# Fitting a nanobody to a YopX domain protein

How does a binder cover a patch of greasy side chains while also satisfying the charges and exposed backbone around it? That is the problem posed by this site on the YopX protein domain-containing protein from Phragmitibacter flavus. A helix and a strand present leucine, isoleucine and valine alongside lysine and arginine, while nearby loops add aspartates, serines and a proline.

The target sequence is: MQRSKQTFIPKMTSFSPKSTKYLQVGHFWMIPIDDRRCACGVVLALVKNGDGKLDSRSFLAGLVDWTGRTVPDEDSIQGRRIVVERFTHIKTIQMSGGEVIGKVEPWWDRSSEISKDDSIPSAGYNVLTILAKKLAST

The starting binder is a nanobody of 118 residues: QVQLQESGGGLVQPGGSLRLSCAASGSDISGFDMGWYRQVPGKERELVATIYFEGQTRFADSARGRFTISRGNAKNTVYLQMNNLKPEDTAVYYCWSQLAVRPDSDTWGQGTQVTVSS

Backbone model:
């Protein structure tokens, strides 16, 4: 019996984080748009509280300039523009209908840990999904 | 492409109020982040206020507490209410817009002069 020469390389196991302590910069998740399409969110930075410790519930999320009929992967999203940035709650990943499914090496120029300020808006659980649908309409 | 036309500028005494309007045409503004910048001759344009497509607002420190930004989507217009005006608020005020999912899509109005003088 001849084996295929194809080497299996395991991909990251998806997970639904309950806290930002399980997040790393570059983690990304699928944002369902409709029955056929999705967009991609990405962790841009972790957030420091006023006491200097990492916020266990909030992080800086980005929306990647990508939509597709398949689940996003590193090859399809790497290097694409980050079109939206929002501070958001860890539940945004779950409430947008996805799990963390992979990690990219950051291509954006940003510190991995930042303090909140009002130069970047905060978002409730559904804002990135609304923006993803607008992205798909363009 | 959206076009922006400011109005409502003028001369006002310190402590007075003005309301700037920015009428948009060419597109419905409901998908846009909108805002106001101002420029004093010889200086860079500076942010005054932003209203994001979802309604959240952002203000420069110099405007916070005195200015309010709002949108009337039915009139396709954004408003800047300026209260307790000070001489340092004297500038040309520019309306600004950007498609919320295309951050390189900036559009600017031609500007309206606000002068605060006793």
């Amino acid at each position: 019996m001849q084996r295929s020469k194809q080497t299996f390389i395991p991909k990251m196991t998806s997970f639904s984080p309950k806290s930002t302590k399980y997040l790393q910069v570059g983690h990304f998740w699928m944002i369902p748009i409709d029955d056929r399409r999705c967009a991609c969110g990405v962790v841009l930075a972790l957030v420091k509280n006023g006491d200097g410790k990492l916020d266990s519930r909030s992080f800086l999320a980005g929306l990647v300039d990508w939509t597709g009929r398949t689940v996003p992967d590193e090859d399809s999203i790497q290097g694409r523009r980050i079109v939206v940035e929002r501070f958001t709650h860890i539940k945004t990943i779950q409430m947008s209908g996805g799990e963390v499914i992979g990690k990219v090496e950051p291509w954006w120029d940003r510190s991995s840990e930042i303090s909140k300020d009002d130069s970047i808006p905060s978002a409730g659980y559904n804002v990135l999904t609304i923006l993803a649908k607008k992205l798909a309409s363009t | 492409q959206v076009q922006l036309q400011e109005s409502g500028g003028g001369l006002v005494q310190p402590g007075g109020s003005l309301r700037l309007s920015c009428a948009a045409s060419g597109s419905d503004i409901s998908g846009f982040d909108m805002g106001w910048y101002r420029q004093v001759p010889g200086k860079e344009r500076e942010l005054v206020a932003t209203i994001y497509f979802e309604g959240q607002t952002r203000f420069a420190d110099s405007a916070r507490g005195r200015f309010t930004i709002s949108r009337g989507n039915a009139k396709n217009t954004v408003y800047l209410q300026m209260n307790n005006l000070k001489p340092e608020d004297t500038a040309v005020y520019y309306c600004w817009s950007q498609l919320a999912v295309r951050p390189d899509s900036d559009t600017w109005g031609q500007g309206t002069q606000v002068t605060v003088s006793s």

Residues are numbered sequentially along each chain, without an antibody numbering scheme. Every structure and binding outcome here is a prediction from a modelled interface, and none is measured. Each variant is compared with the reference, meaning the best design up to that point.

## F53S

Does F53S, in the binder's CDR2, make a better, worse or equivalent predicted binder?

It makes a worse one. In the reference, F53 lies against V127, I130, L131 and K134 on the target's helix. The serine variant has no reliable modelled placement, so its contacts are unknown. A small hydroxyl side chain probably cannot replace the ring as a cover for this largely nonpolar surface. The reference keeps F53.

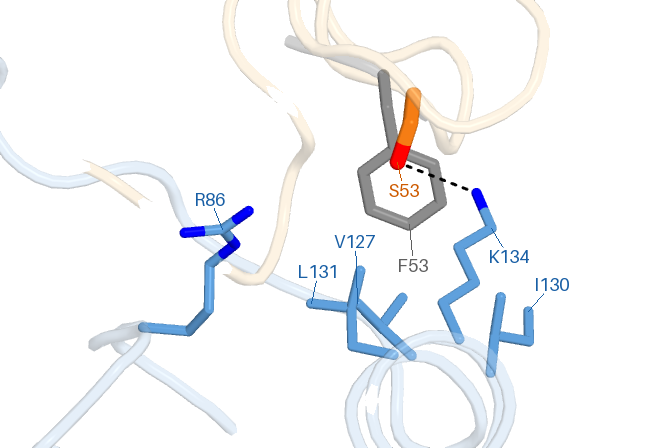
The F53S change is shown beside target R86, V127, I130, L131 and K134, with the old side chain gray, the new one orange and the target's residues blue. These views use one predicted model apiece and draw its polar contacts as dashes; the text follows the consensus of the predictions, so the two can differ.

## A100V

What is the net effect on predicted binding when CDR3 takes the change A100V?

A net gain is predicted. The alanine only grazes target V83, V84 and L131, whereas valine rests against V84 and L131. Its extra methyl groups plausibly fill a nonpolar space that alanine leaves open.

Contacts also appear in CDR2, where binder Y52 gains a hydrogen bond to the backbone of target S119, and binder E54 settles against target R86 and V127. A100V is carried forward into the new reference.

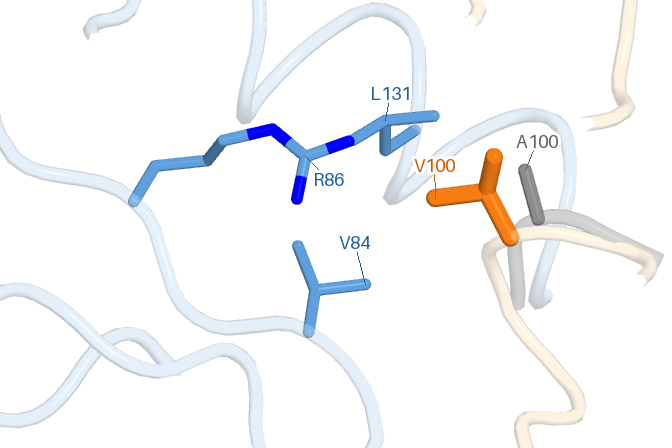
The A100V change is shown with target V84, R86 and L131.

## Y52H

Is it true that Y52H, in CDR2, is expected to favor binding?

No, it is expected to disfavor binding strongly. Binder Y52 leans on target P121 and hydrogen bonds to the backbone of target D118 and S119. With histidine, no dependable arrangement of the complex emerges. Histidine is aromatic too, but its smaller, more polar ring may cover too little of this target loop. The change is dropped.

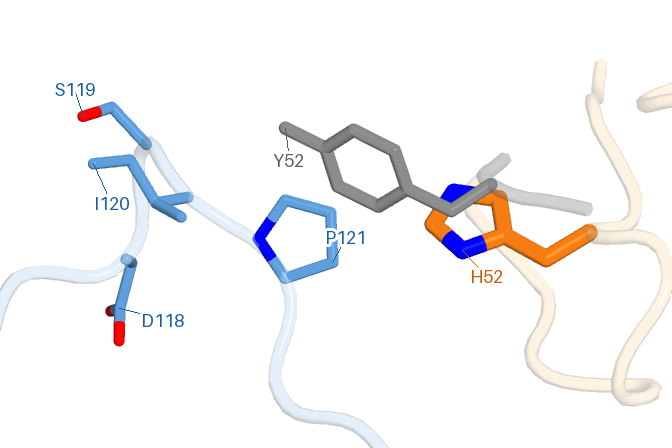
The Y52H change is shown with target D118, S119, I120 and P121.

## P103D

With P103D in CDR3, is the binder predicted to hold the target more firmly?

No, its predicted hold is far weaker. The proline sits against target R81 and V83, and the aspartate variant cannot be placed with confidence. An acid might seem a good match for R81, but binder D104 already pairs with that arginine. The change probably sacrifices both a nonpolar contact and proline's restraint on the loop, so P103 stays.

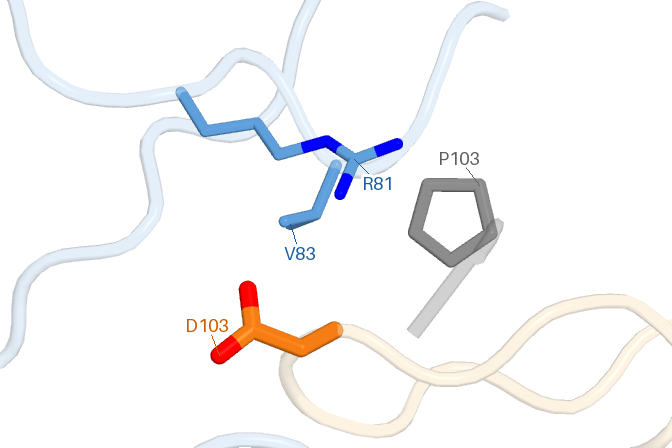
The P103D variant is laid onto the earlier design's pose, beside target R81 and V83.

## V100Y

Is the predicted binder better, worse or equivalent with V100Y in CDR3?

It is far worse. Valine fits against target V84 and L131, while tyrosine leaves the binding geometry unresolved. The likely difficulty is size, since a space that suits valine need not admit a long, rigid ring with a polar tip. The reference retains V100.

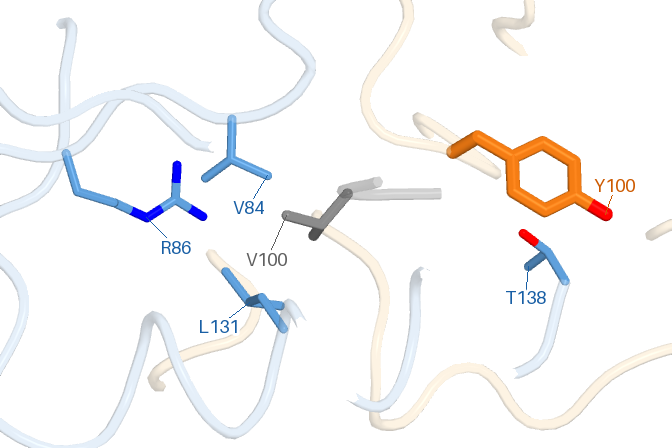
The V100Y variant is laid onto the earlier design's pose, beside target V84, R86, L131 and T138.

## P103N

What does P103N, in CDR3, do to predicted binding overall?

It brings a large predicted loss. Proline's contacts with target R81 and V83 give way to a complex too uncertain to interpret. Asparagine resembles aspartate in shape but is neutral, so negative charge alone is unlikely to explain the result for P103D. Losing the proline ring is the more plausible common cause, and the reference is unchanged.

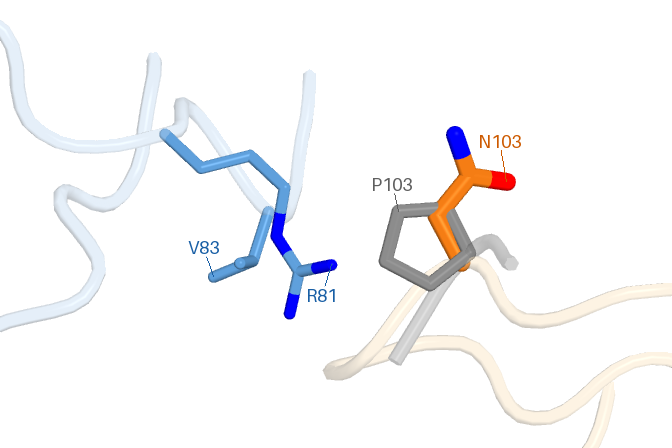
The P103N change is shown with target R81 and V83.

## V100E

True or false: does the prediction favor V100E, in CDR3, over the reference?

False, as predicted binding falls sharply. No trustworthy placement is found for the glutamate variant. In valine's position, a carboxylate would have to shed water to lie against target V84 and L131, whose side chains offer no polar partner in return. Target R86 is nearby but apparently does not compensate. V100 remains.

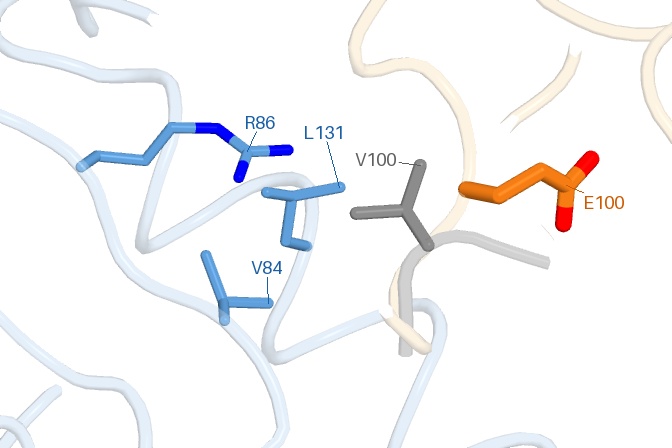
The V100E change is shown with target V84, R86 and L131.

## S30G

Does the modelled binder grip more firmly with S30G in CDR1?

No, its modelled grip is about the same. Serine and glycine alike only brush target K134, so removing the side chain probably costs little. Elsewhere, binder D104 loses its close packing against target R81, with no evident effect on the outcome. The reference keeps S30.

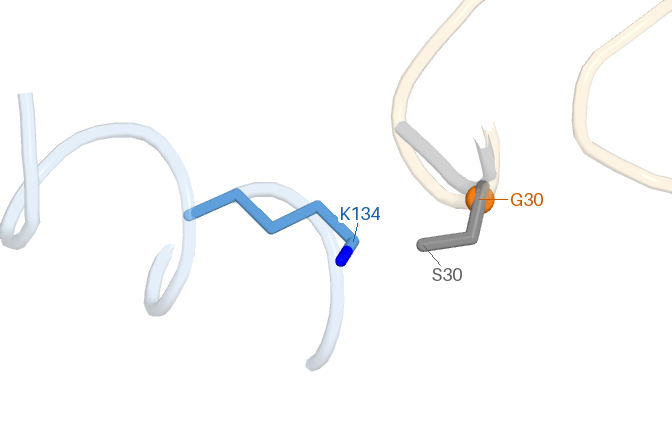
The S30G change is shown with target K134.

## Q56I

How does Q56I, in CDR2, rate as a predicted binder: better, worse or equivalent?

It rates far worse. Binder Q56 lies against target P121 and forms a hydrogen bond to the backbone of target S122. The isoleucine variant yields no credible bound structure. Isoleucine could in principle touch the proline, but its side chain cannot hydrogen bond, which may explain the loss. The change is discarded.

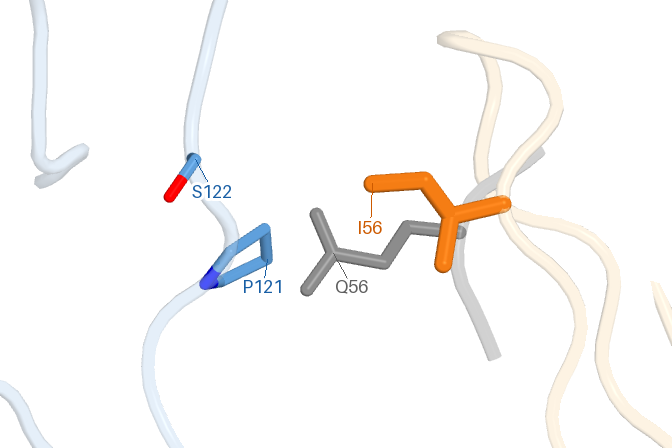
The Q56I change is shown with target P121 and S122.

## Y52T

What net change in binding is predicted for Y52T, in CDR2?

A large net loss is predicted. Tyrosine reaches target P121 and the backbone of D118 and S119, whereas the threonine variant's position on the target is uncertain. Threonine keeps a hydroxyl but has neither the reach nor the broad face of the ring. Together with Y52H, this suggests that the position needs a large side chain. Y52T is not kept.

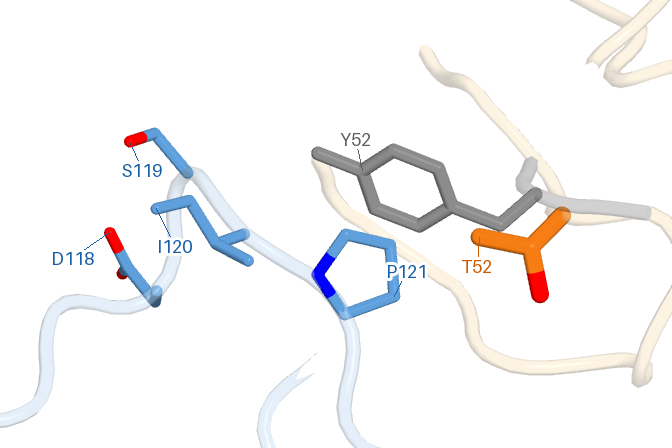
The Y52T change is shown with target D118, S119, I120 and P121.

## V101I

Is it true or false that V101I, in CDR3, favors computed binding?

It is false, because computed binding weakens. Valine touches L131, K134 and L135 on the target's helix. Isoleucine keeps K134 and L135 but loses L131, despite being larger. Its extra carbon may stop it from seating as closely, which would make shape more important here than added hydrophobicity. V101 stays.

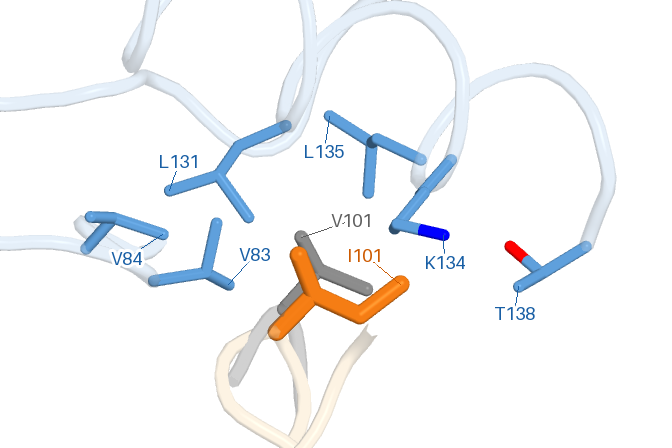
The V101I change is shown with target V83, V84, L131, K134, L135 and T138.

## Q56W

If CDR2 carries Q56W, is a firmer hold on the target expected?

No, a much looser hold is expected. Glutamine contacts target P121 and the backbone of S122, but the tryptophan variant has no well-defined placement. Aromatic rings often sit well on proline, yet this bulky one probably cannot reproduce the hydrogen bond of a slim, flexible amide. That reading also fits Q56I, and the reference keeps Q56.

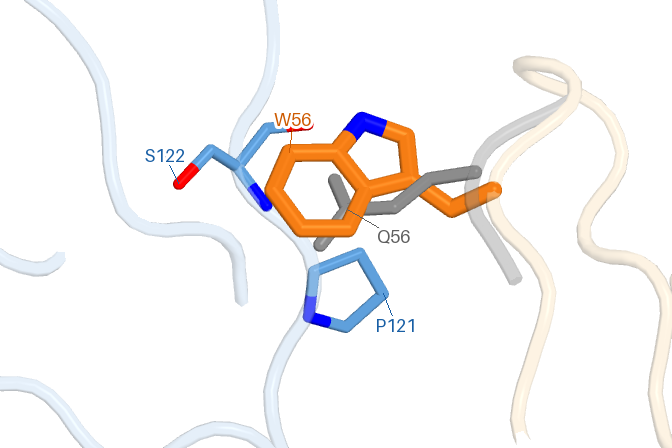
The Q56W change is shown with target P121 and S122.

## Y52W

Does Y52W, in CDR2, give a better, worse or equivalent binder in the prediction?

It gives a better one. Tryptophan gives up tyrosine's hydrogen bonds to the backbone of target D118 and S119, and lies against S119 as well as P121. Those bonds therefore seem dispensable. A broad aromatic face over the loop better explains why tryptophan gains where histidine and threonine lose.

The gain comes even though binder E54 loses its packing with target V127, and binder V100 its packing with target V84. Y52W joins A100V in the reference.

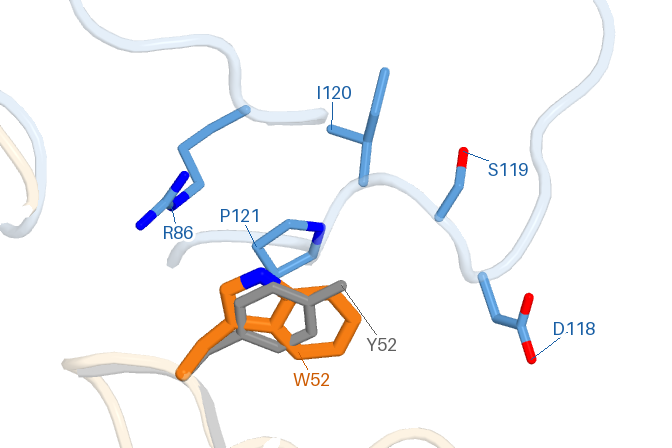
The Y52W change is shown with target R86, D118, S119, I120 and P121.

## G31F

On balance, how does G31F, in CDR1, affect predicted binding?

Predicted binding improves. Glycine scarcely reaches target K134, while phenylalanine spreads over I130, L131 and K134. The ring probably helps by covering nonpolar helix surface, including the hydrocarbon stem of the lysine.

Other contacts shift as well. Binder F53 cedes target I130 and K134, binder E54 regains target V127, and binder R102 loses its hydrogen bond to target T138. G31F is carried forward with Y52W and A100V.

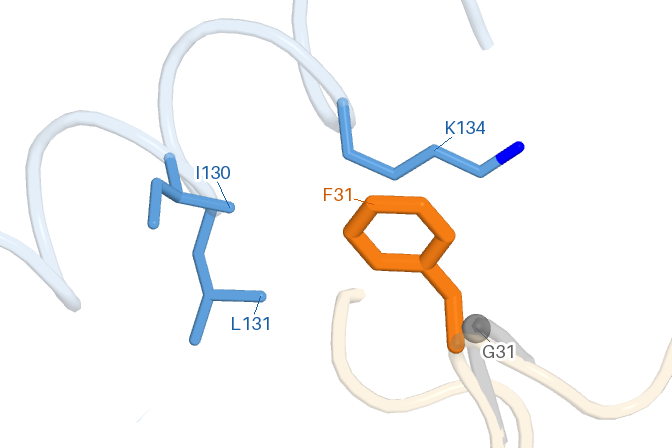
The G31F change is shown with target I130, L131 and K134.

## P103Q

Is it true that P103Q, in CDR3, is predicted to favor binding?

No, it is predicted to disfavor binding. In this reference, proline rests on target V83, and glutamine instead hydrogen bonds to target D65. Binder R102 gains a backbone-to-backbone hydrogen bond with target V83, while binder V101 picks up target V83 and loses L131.

The new hydrogen bonds apparently do not repay the loss of proline's packing and stiffness. The lost contact with L131, also seen with V101I, may contribute. P103 is retained.

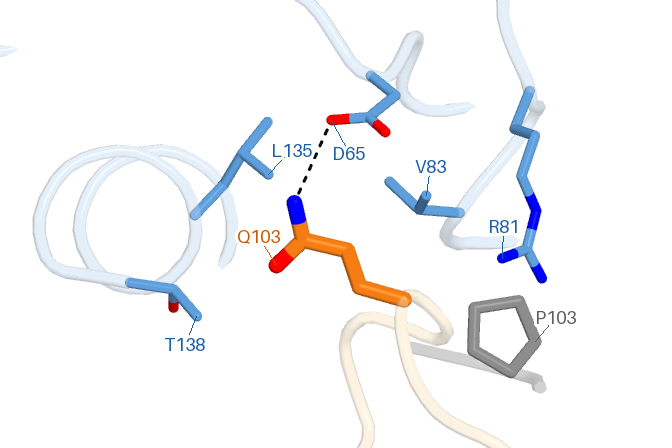
The P103Q change is shown with the old binder laid onto the new pose, beside target D65, R81, V83, L135 and T138.

## G31F, Y52W and A100V together

Which design comes out best overall?

The nanobody carrying G31F, Y52W and A100V does. It is predicted to bind far better than the starting design, and its interface is modelled with confidence.

Its sequence is: QVQLQESGGGLVQPGGSLRLSCAASGSDISFFDMGWYRQVPGKERELVATIWFEGQTRFADSARGRFTISRGNAKNTVYLQMNNLKPEDTAVYYCWSQLVVRPDSDTWGQGTQVTVSS

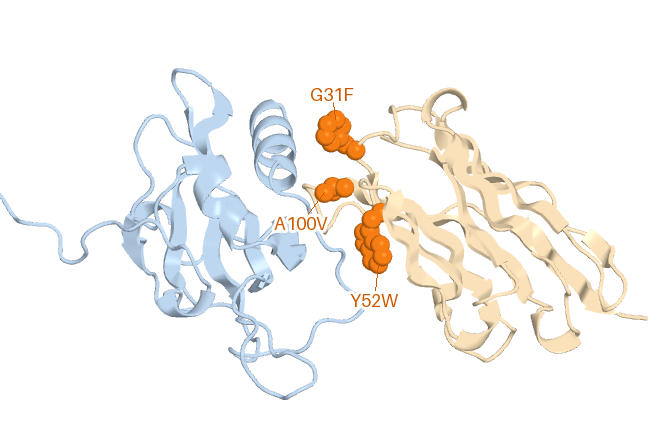
The whole final complex is shown with the target pale blue, the binder pale orange and the side chains changed by G31F, Y52W and A100V as orange spheres.

What does this target want from a binder?

Along the target's helix, the predictions favor nonpolar side chains of well-matched size. Binder F31 and F53 supply aromatic rings, binder V100 and V101 supply compact branches, and all meet target L131. Over the target loop around P121, they favor a broad aromatic at binder position 52 and a glutamine at 56 that can bond to the backbone. Against target V83, proline is the best of the residues tried at binder position 103.

Salt bridges complete the modelled interface, joining binder E54 to target R86, binder R58 and R64 to target D118, binder R102 to target D65, and binder D104 to target R81. No variant changes these residues, so their individual worth is untested.

On the binder, the predictions argue against shrinking the aromatics at 52 and 53, placing a large ring or a negative charge at 100, lengthening the valine at 101, making 56 hydrophobic, or trading the proline at 103 for a polar side chain.